# Fitting a helical minibinder to an archaeal NFYB/HAP3 subunit

The target is an archaeal transcription factor subunit of the NFYB/HAP3 family, or possibly one domain of it. Its binding site is mostly helical, with aliphatic side chains interspersed among charged ones.

Target sequence: MAEIPIAAADRIIRNVTGLRVGVDAAAALVEVLEKKGSQLSIEAGKLSKHARRKTVKADDIKLAAERLGM

Starting binder, 93 residues: SKKKKEEEEEDEEEEEEELTEEQEELFDRLSEAIIKMFIYEEFGEGLSKKEKKKIVKDAEKQYEKLLKAGVSSKRYAILSVLAFHLVDEFENS

Folding the sequences together gives this model.
Amino acid sequence: MAEIPIAAADRIIRNVTGLRVGVDAAAALVEVLEKKGSQLSIEAGKLSKHARRKTVKADDIKLAAERLGM
Amino acid sequence: SKKKKEEEEEDEEEEEEELTEEQEELFDRLSEAIIKMFIYEEFGEGLSKKEKKKIVKDAEKQYEKLLKAGVSSKRYAILSVLAFHLVDEFENS
């Protein structure tokens, strides 16, 4: 489930590092970021629901990151 | 607005919402800002505090525009969570 465009990852990696980027590398970066985002979202969502909210707030994300060791 | 009613009945949460060209650009810009923060955090290359602040400010602006634009909750949730987490790590690194 690629919410982050691989082409965007390719562009930024090249711009920031000046290195050539294999298509597998850009896809791997996207996968890493999407996994992090999904894990954080699931955990922050639980915290939001425990507070009886339907909106994830910044504190939910901070606490989720702490719980996940990030 | 007729299209909205039909989409609501078809469970819009599971289908990616059609984005305007402007919304797609905002999505792209936020994605780029997230990736940039991640790469600079990972590589540890020393950005000046001014450069970090500019990157964070841009990410925050794109995040707020997407929030106001009402982009699909799935894409919004993941990008928002990543943006906030990375801003926090990026400024505290």

The binder's second helix lies against target residues including Ile4, Ile12, Leu29 and Leu33, while its fourth covers target Gly37, Leu40 and Ile61. All structures and binding outcomes here are computed predictions, not measurements. Each design is made by editing the incumbent, the best binder so far.

## 1. Phe38→Met

Built from the starting binder, the Phe38→Met variant is predicted to be by far the weaker of the two. Binder Phe38 rests against target Leu29 and Leu33, whereas the variant has no reliable placement. Methionine is also hydrophobic, so the ring's breadth and rigidity probably matter. The edit is dropped.

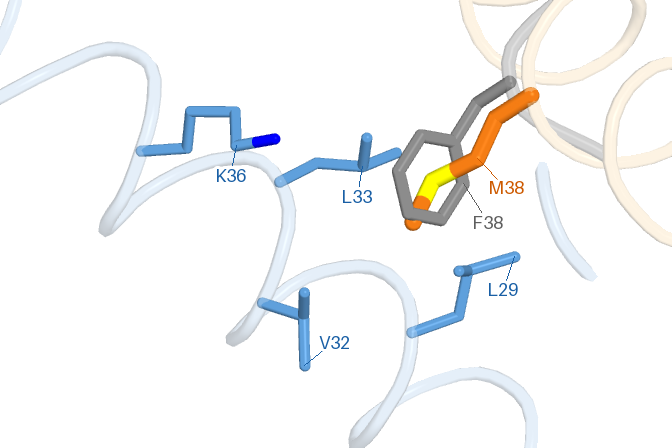
Phe38→Met beside target Leu29, Val32, Leu33 and Lys36, with the old side chain gray, the new one orange and target residues blue. Throughout, dashed lines are the polar contacts of just the one model drawn; the description keeps to bonds found in a majority of the models.

## 2. Phe27→Met, Ile35→Gly, Phe38→His and Leu82→Ile

Relative to the incumbent, these edits greatly weaken the modelled association. All replace hydrophobic contacts, including binder Ile35 against target Ala8, Ala9 and Ile12, and binder Leu82 against target Leu33 and Gly37. Glycine removes a side chain and tends to destabilize helices, but no convincing complex emerges to show which change matters most. None is kept.

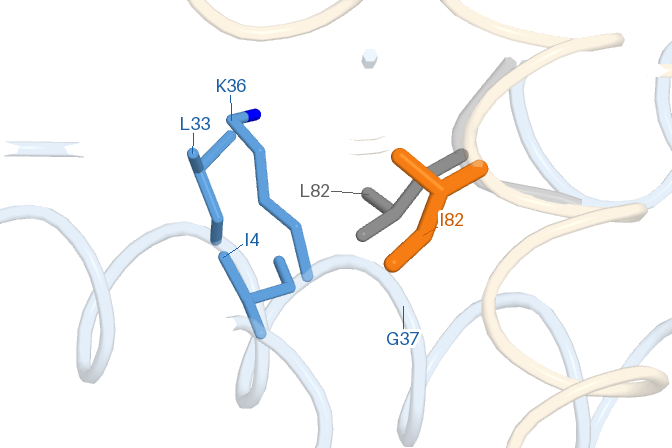
Leu82→Ile, overlaid on the earlier pose, with target Ile4, Leu33, Lys36 and Gly37.

## 3. Phe38→Met and Ala77→Thr

Following Phe38→Met and Ala77→Thr, the target is expected to be bound far worse. Binder Ala77 only grazes target Ser41, and the variant's position is uncertain. Since the methionine is damaging alone, it could explain the result, with threonine offering no rescue. The incumbent stands.

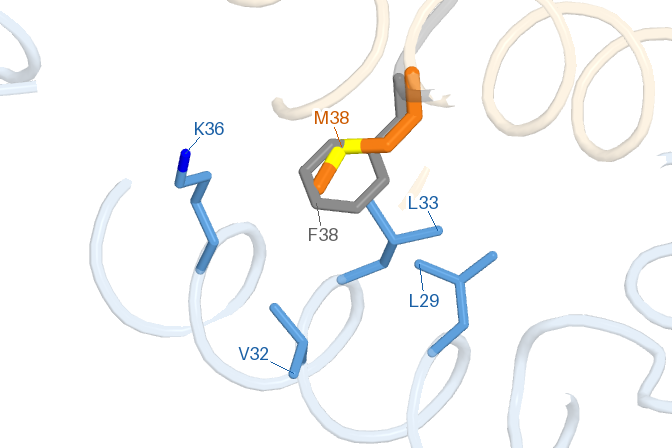
Phe38→Met among target Leu29, Val32, Leu33 and Lys36.

## 4. Phe27→Ile, Glu32→Asn, Phe38→Leu and Phe84→His

Together these edits make the binder much poorer in predicted binding. Asparagine cannot reproduce the salt bridge from binder Glu32 to target Arg11, and phenyl rings are removed from target Pro5, Leu29 and Ile61. Any of these losses could contribute, and the bound arrangement is unresolved. The set is discarded.

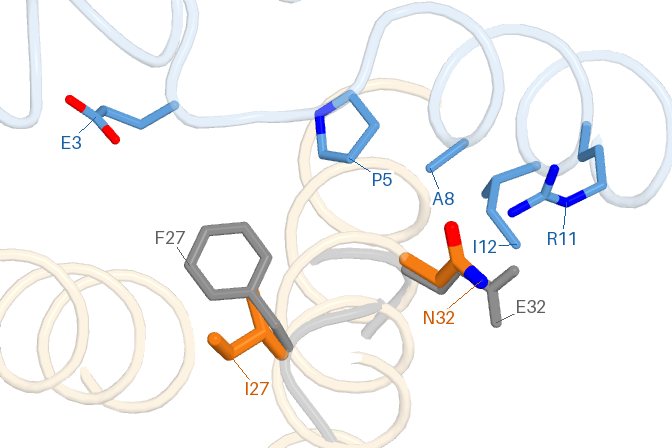
Glu32→Asn and Phe27→Ile, overlaid on the earlier pose, near target Glu3, Pro5, Arg11 and Ile12.

## 5. Glu32→Tyr and Asp88→Tyr

The double tyrosine variant is predicted to lose much of its affinity. In the incumbent, binder Glu32 pairs with target Arg11 and binder Asp88 lies against target Lys62. Bulky, neutral rings plausibly suit these positive neighbors less well, though there is no dependable structure to confirm it. Both acids stay.

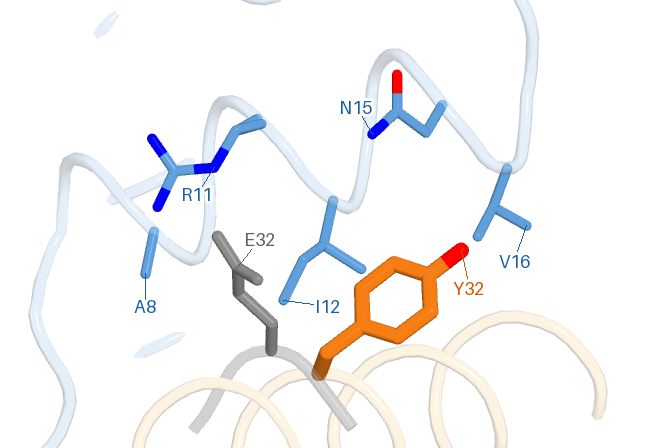
Glu32→Tyr with target Ala8, Arg11, Ile12, Asn15 and Val16.

## 6. Tyr40→Val and Ala77→Leu

Made from the incumbent, this variant is computed to be the weaker binder. Binder Leu77 reaches target Ser41 and Val56, but the short Val40 nearly loses touch with target Val16, and binder Phe27 leaves target Glu3. The added packing apparently fails to repay the losses, and neither edit is retained.

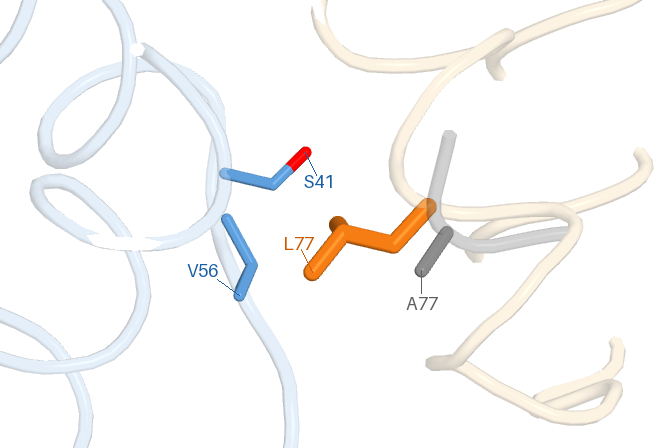
Ala77→Leu beside target Ser41 and Val56.

## 7. Ser31→Asp and Phe84→Tyr

Compared with the incumbent, this pair sharply weakens the predicted association. Binder Ser31 brushes target Ile4 and Pro5, a nonpolar setting where a charge may be costly. Tyrosine adds a hydroxyl to the ring that meets target Ala58, Ile61 and Lys62. The variant cannot be placed with confidence, so either edit may be responsible, and both are dropped.

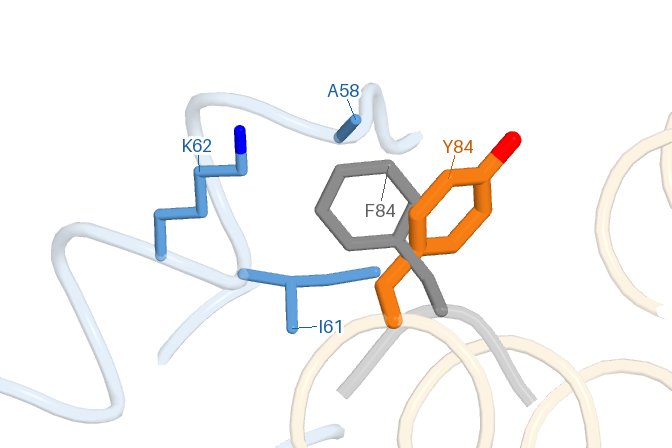
Phe84→Tyr beside target Ala58, Ile61 and Lys62.

## 8. Phe84→Ile

After Phe84→Ile, the target is expected to be bound better than by the incumbent. Isoleucine keeps target Ala58 and Ile61 while giving up Lys62, and neighboring binder His85 gains target Ala65. A compact aliphatic side chain may let this end of the helix seat more closely. This design becomes the incumbent.

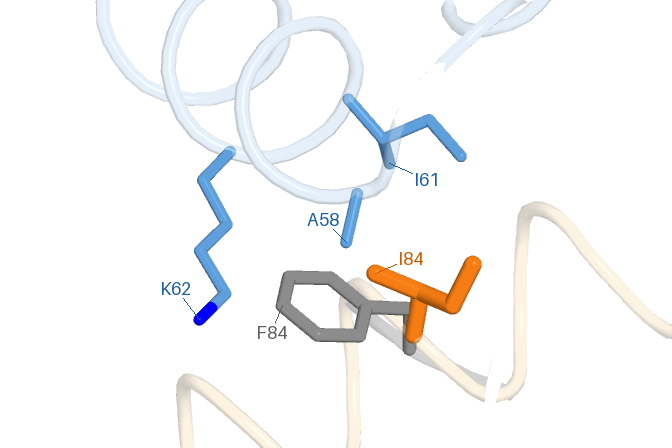
Phe84→Ile beside target Ala58, Ile61 and Lys62.

## 9. Glu6→Gln and Glu7→Tyr

These edits make little difference to modelled binding. Binder position 6 loses its contact with target Thr55, and position 7 has no lasting partner before or after. The salt bridge from binder Asp28 to target Arg11 also disappears, suggesting that neither lost interaction is crucial. The incumbent is retained.

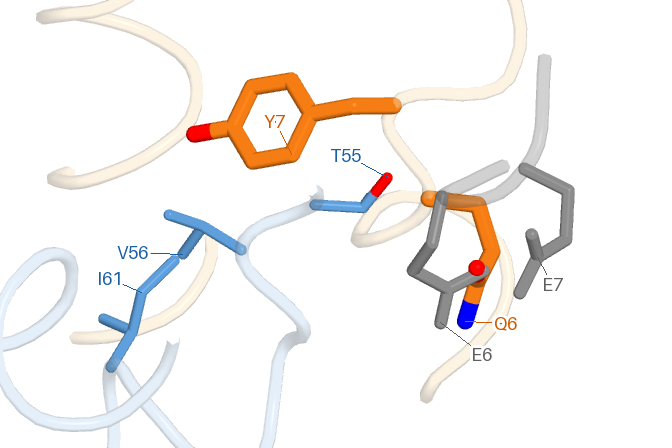
Glu6→Gln and Glu7→Tyr, with the old binder overlaid on the new pose, near target Thr55, Val56 and Ile61.

## 10. Glu6→Tyr, Glu7→Thr, Glu42→Lys and Leu82→Thr

This variant suffers a large loss of predicted affinity. Threonine is smaller and more polar than binder Leu82, which covers target Leu33, Lys36 and Gly37, while binder Lys42 could repel that same target lysine. Both explanations are tentative without a well-defined complex. Nothing is carried forward.

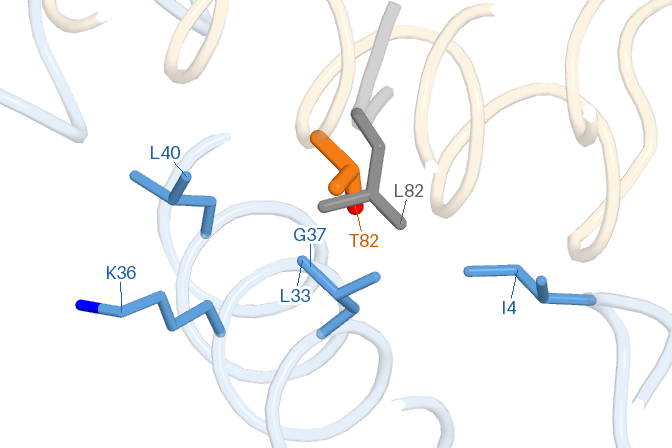
Leu82→Thr among target Ile4, Leu33, Lys36, Gly37 and Leu40.

## 11. Asp28→Met and Ile78→Leu

Derived from the incumbent, this variant is predicted to be the stronger binder. Binder position 28 trades its salt bridge to target Arg11 for packing against target Pro5, Ala7 and Ala8. Position 78 stays over target Gly37 but exchanges target Glu3 and Ser38 for Ile4 and Glu34, and binder Val81 leaves target Ser41. Better hydrophobic matching at either edited site could explain the gain. Both edits enter the incumbent.

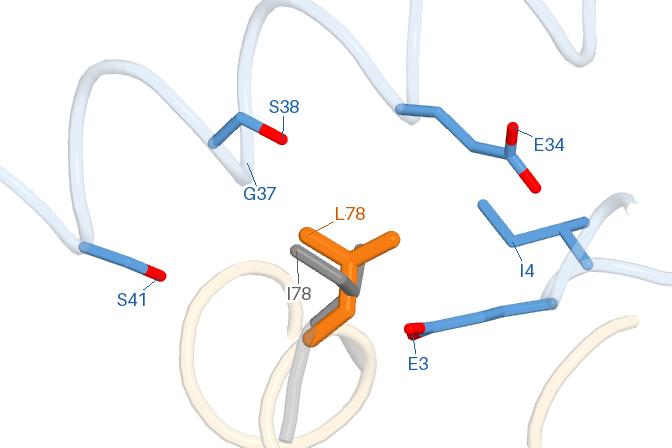
Ile78→Leu with target Glu3, Ile4, Glu34, Gly37, Ser38 and Ser41.

## 12. Tyr40→Ile and Leu82→Lys

Against the incumbent, these edits severely weaken the computed association. Lysine puts a positive charge where binder Leu82 meets target Leu33 and Lys36, probably an unfavorable setting, and isoleucine replaces the ring on target Val16. No trustworthy pose separates the effects, and the incumbent stays.

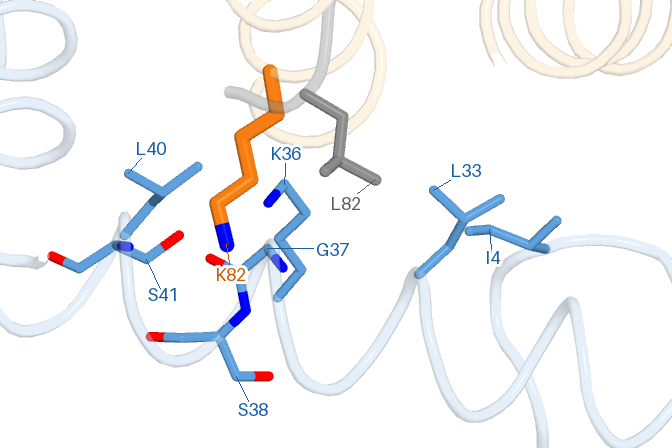
Leu82→Lys, overlaid on the earlier pose, near target Leu33, Lys36, Gly37 and Leu40.

## 13. Glu32→Lys

Following Glu32→Lys, the target is predicted to be bound far worse. The salt bridge to target Arg11 gives way to neighboring positive charges, and packing against target Ile12 is lost. The binder shifts: its Phe27, Met28 and Leu78 leave target Pro5, Ala8 and Ile4, respectively, and new contacts at target Thr17 and Ser41 do not compensate. This isolated edit argues strongly for charge complementarity, and Glu32 remains.

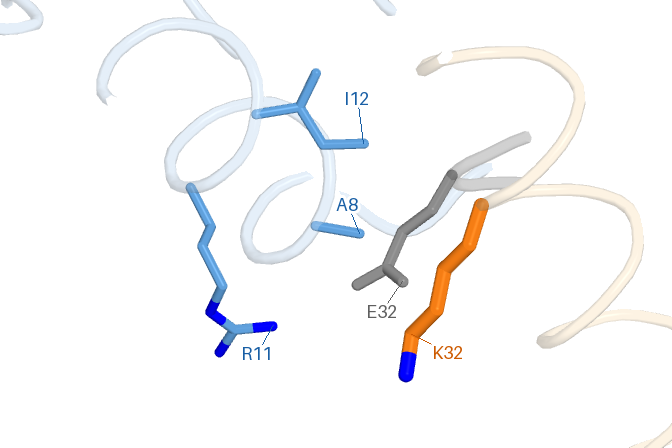
Glu32→Lys beside target Ala8, Arg11 and Ile12.

## 14. Phe27→Tyr and Leu79→Ala

This pair makes the design bind worse in the prediction. Binder Tyr27 keeps target Pro5 and adds a hydrogen bond to the backbone of target Glu3. However, binder Ala79 no longer holds target Ile4, and binder Leu78 loses it too. Uncovering that isoleucine may cost more than the hydrogen bond returns. Both edits are set aside.

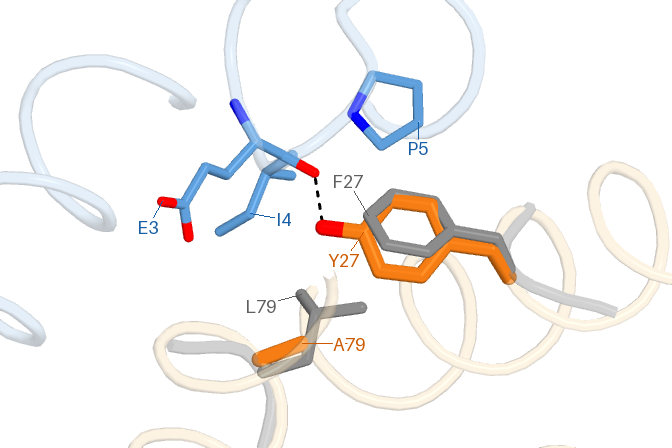
Phe27→Tyr and Leu79→Ala around target Glu3, Ile4 and Pro5.

## 15. Ile35→Trp

The Ile35→Trp variant is expected to lose a great deal of affinity. Binder Ile35 fits against target Ala8, Ala9 and Ile12, and small alanines allow helices to approach closely. An indole probably finds too little room, consistent with the lack of a credible bound structure. Isoleucine is kept.

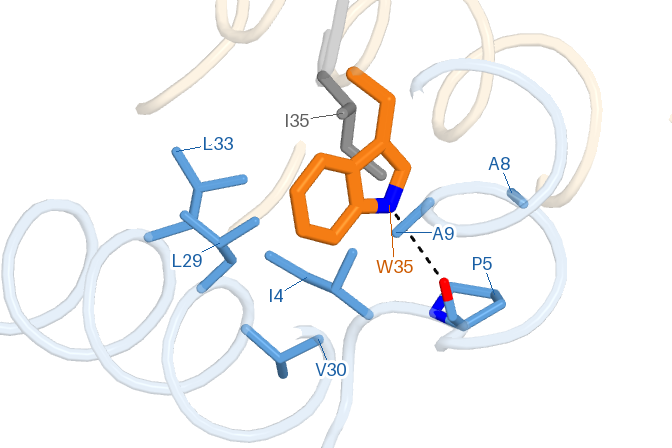
Ile35→Trp among target Ile4, Ala8, Ala9, Leu29 and Leu33.

## 16. Lys4→Glu, Lys36→Leu, Ala83→Met and His85→Tyr

Built on the incumbent, this variant is modelled as the stronger binder. Binder Leu36 meets target Ile12 as the lysine did, and binder Tyr85 inherits target Leu40, Ala65 and Met70. Binder positions 4 and 83 make no persistent contact. Leucine and tyrosine may suit their nonpolar partners better, but the unchanged contacts do not explain the gain. The whole set passes into the incumbent.

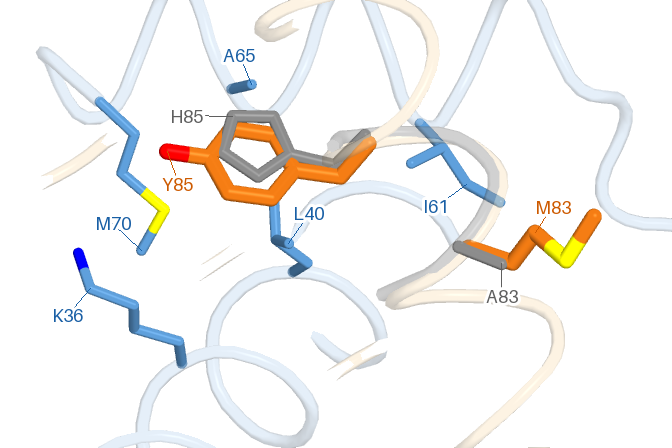
His85→Tyr and Ala83→Met with target Lys36, Leu40, Ile61, Ala65 and Met70.

## 17. Glu42→Lys, Leu78→Asn, Leu82→Val and Tyr85→Leu

Relative to the incumbent, these edits greatly weaken the predicted association. Binder Lys42 brings a like charge near target Lys36, and binder Asn78 hydrogen-bonds to target Glu3 and Glu34 but loses Ile4. Binder Val82 retains only target Leu33, and binder Leu85 only target Leu40. The second helix also loses packing at target Ile13 and Val16. Repulsion and thinner packing seem to outweigh the new bonds, and the set is rejected.

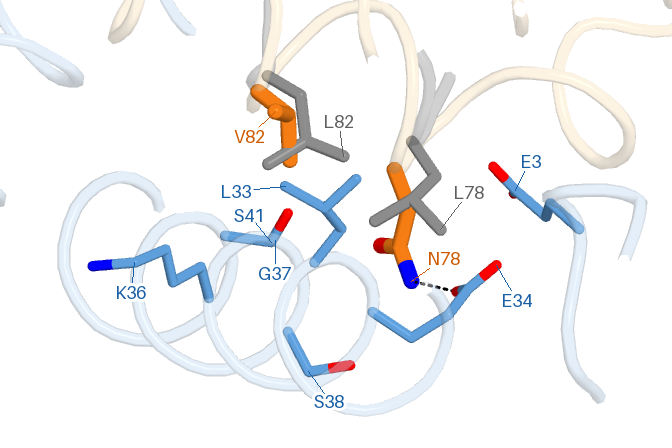
Leu78→Asn and Leu82→Val near target Glu3, Leu33, Glu34, Lys36 and Gly37.

## 18. Lys54→Ala and Glu91→Lys

After these edits, the target is expected to be bound about as well as before. Neither binder position engages the target steadily in either form, which probably explains why the charge changes are tolerated. The incumbent is unchanged.

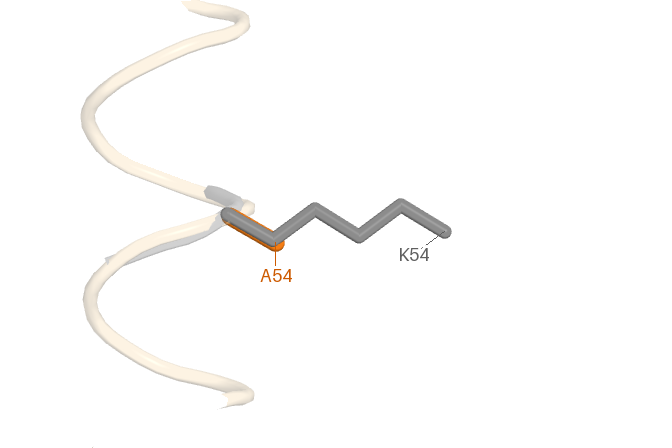
Lys54→Ala, with no target residue near enough to be drawn.

## 19. Arg75→Lys and Tyr85→Gln

These edits leave the design's computed binding about the same. Binder position 75 gives up only a glancing contact with target Ala2. Binder Gln85 keeps target Leu40 and Ala65, and a new hydrogen bond to target Lys36 may offset the loss of target Met70. Neither edit is adopted.

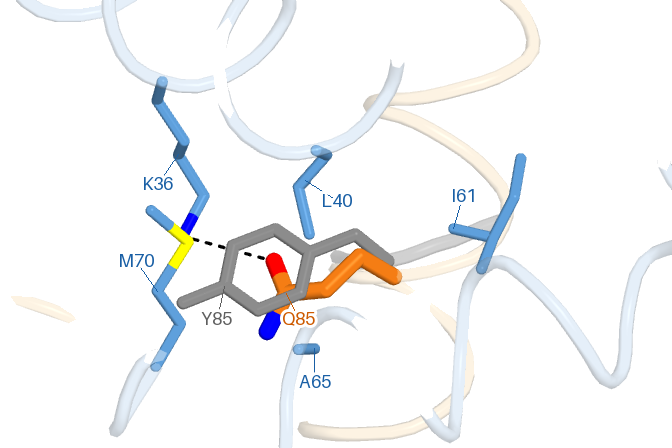
Tyr85→Gln with target Lys36, Leu40, Ile61, Ala65 and Met70.

## The resulting binder

Design 16 is the best overall and is predicted to bind far better than the starting binder. It carries Lys4→Glu, Asp28→Met, Lys36→Leu, Ile78→Leu, Ala83→Met, Phe84→Ile and His85→Tyr.

Final sequence: SKKEKEEEEEDEEEEEEELTEEQEELFMRLSEAIILMFIYEEFGEGLSKKEKKKIVKDAEKQYEKLLKAGVSSKRYALLSVLMIYLVDEFENS

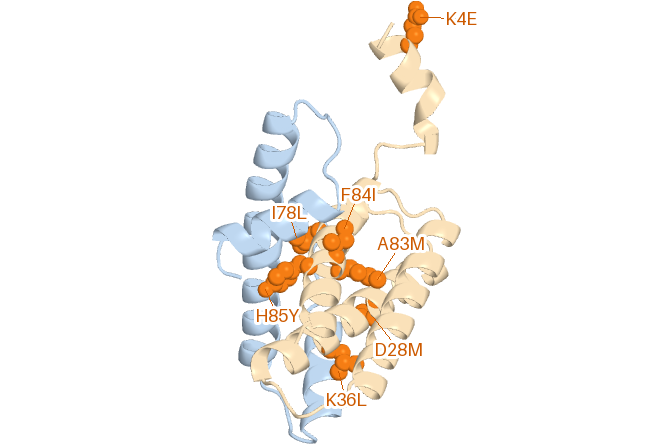
The final complex, with the target pale blue, the binder pale orange and side chains that differ from the start as orange spheres.

## What the target wants from a binder

The predictions favor a hydrophobic face spread over two helices, with each side chain sized to its place. On the binder's second helix, that means aromatic Phe38 against target Leu29 and Leu33, moderately sized Ile35 over target Ala8 and Ala9, and an acid at position 32 to pair with target Arg11. On the fourth, compact Ile84 is preferred to phenylalanine against target Ala58 and Ile61. Single edits support each of these choices.

Combined edits give less certain support to binder leucines at 78 and 79 around target Ile4, binder Leu82 across target Leu33 and Gly37, and binder Tyr40 on target Val16. They likewise favor nonpolar side chains at binder positions 28 and 36. Binder position 85 appears to accept tyrosine or glutamine, both of which reach target Leu40 and Ala65.

The predictions disfavor a positive charge facing target Arg11, and probably target Lys36, along with excess bulk at binder position 35 and loss of the ring at 38. Every design that replaces binder Leu82 fares far worse, though always with other edits present. New hydrogen bonds appear to be poor compensation for uncovering target Ile4.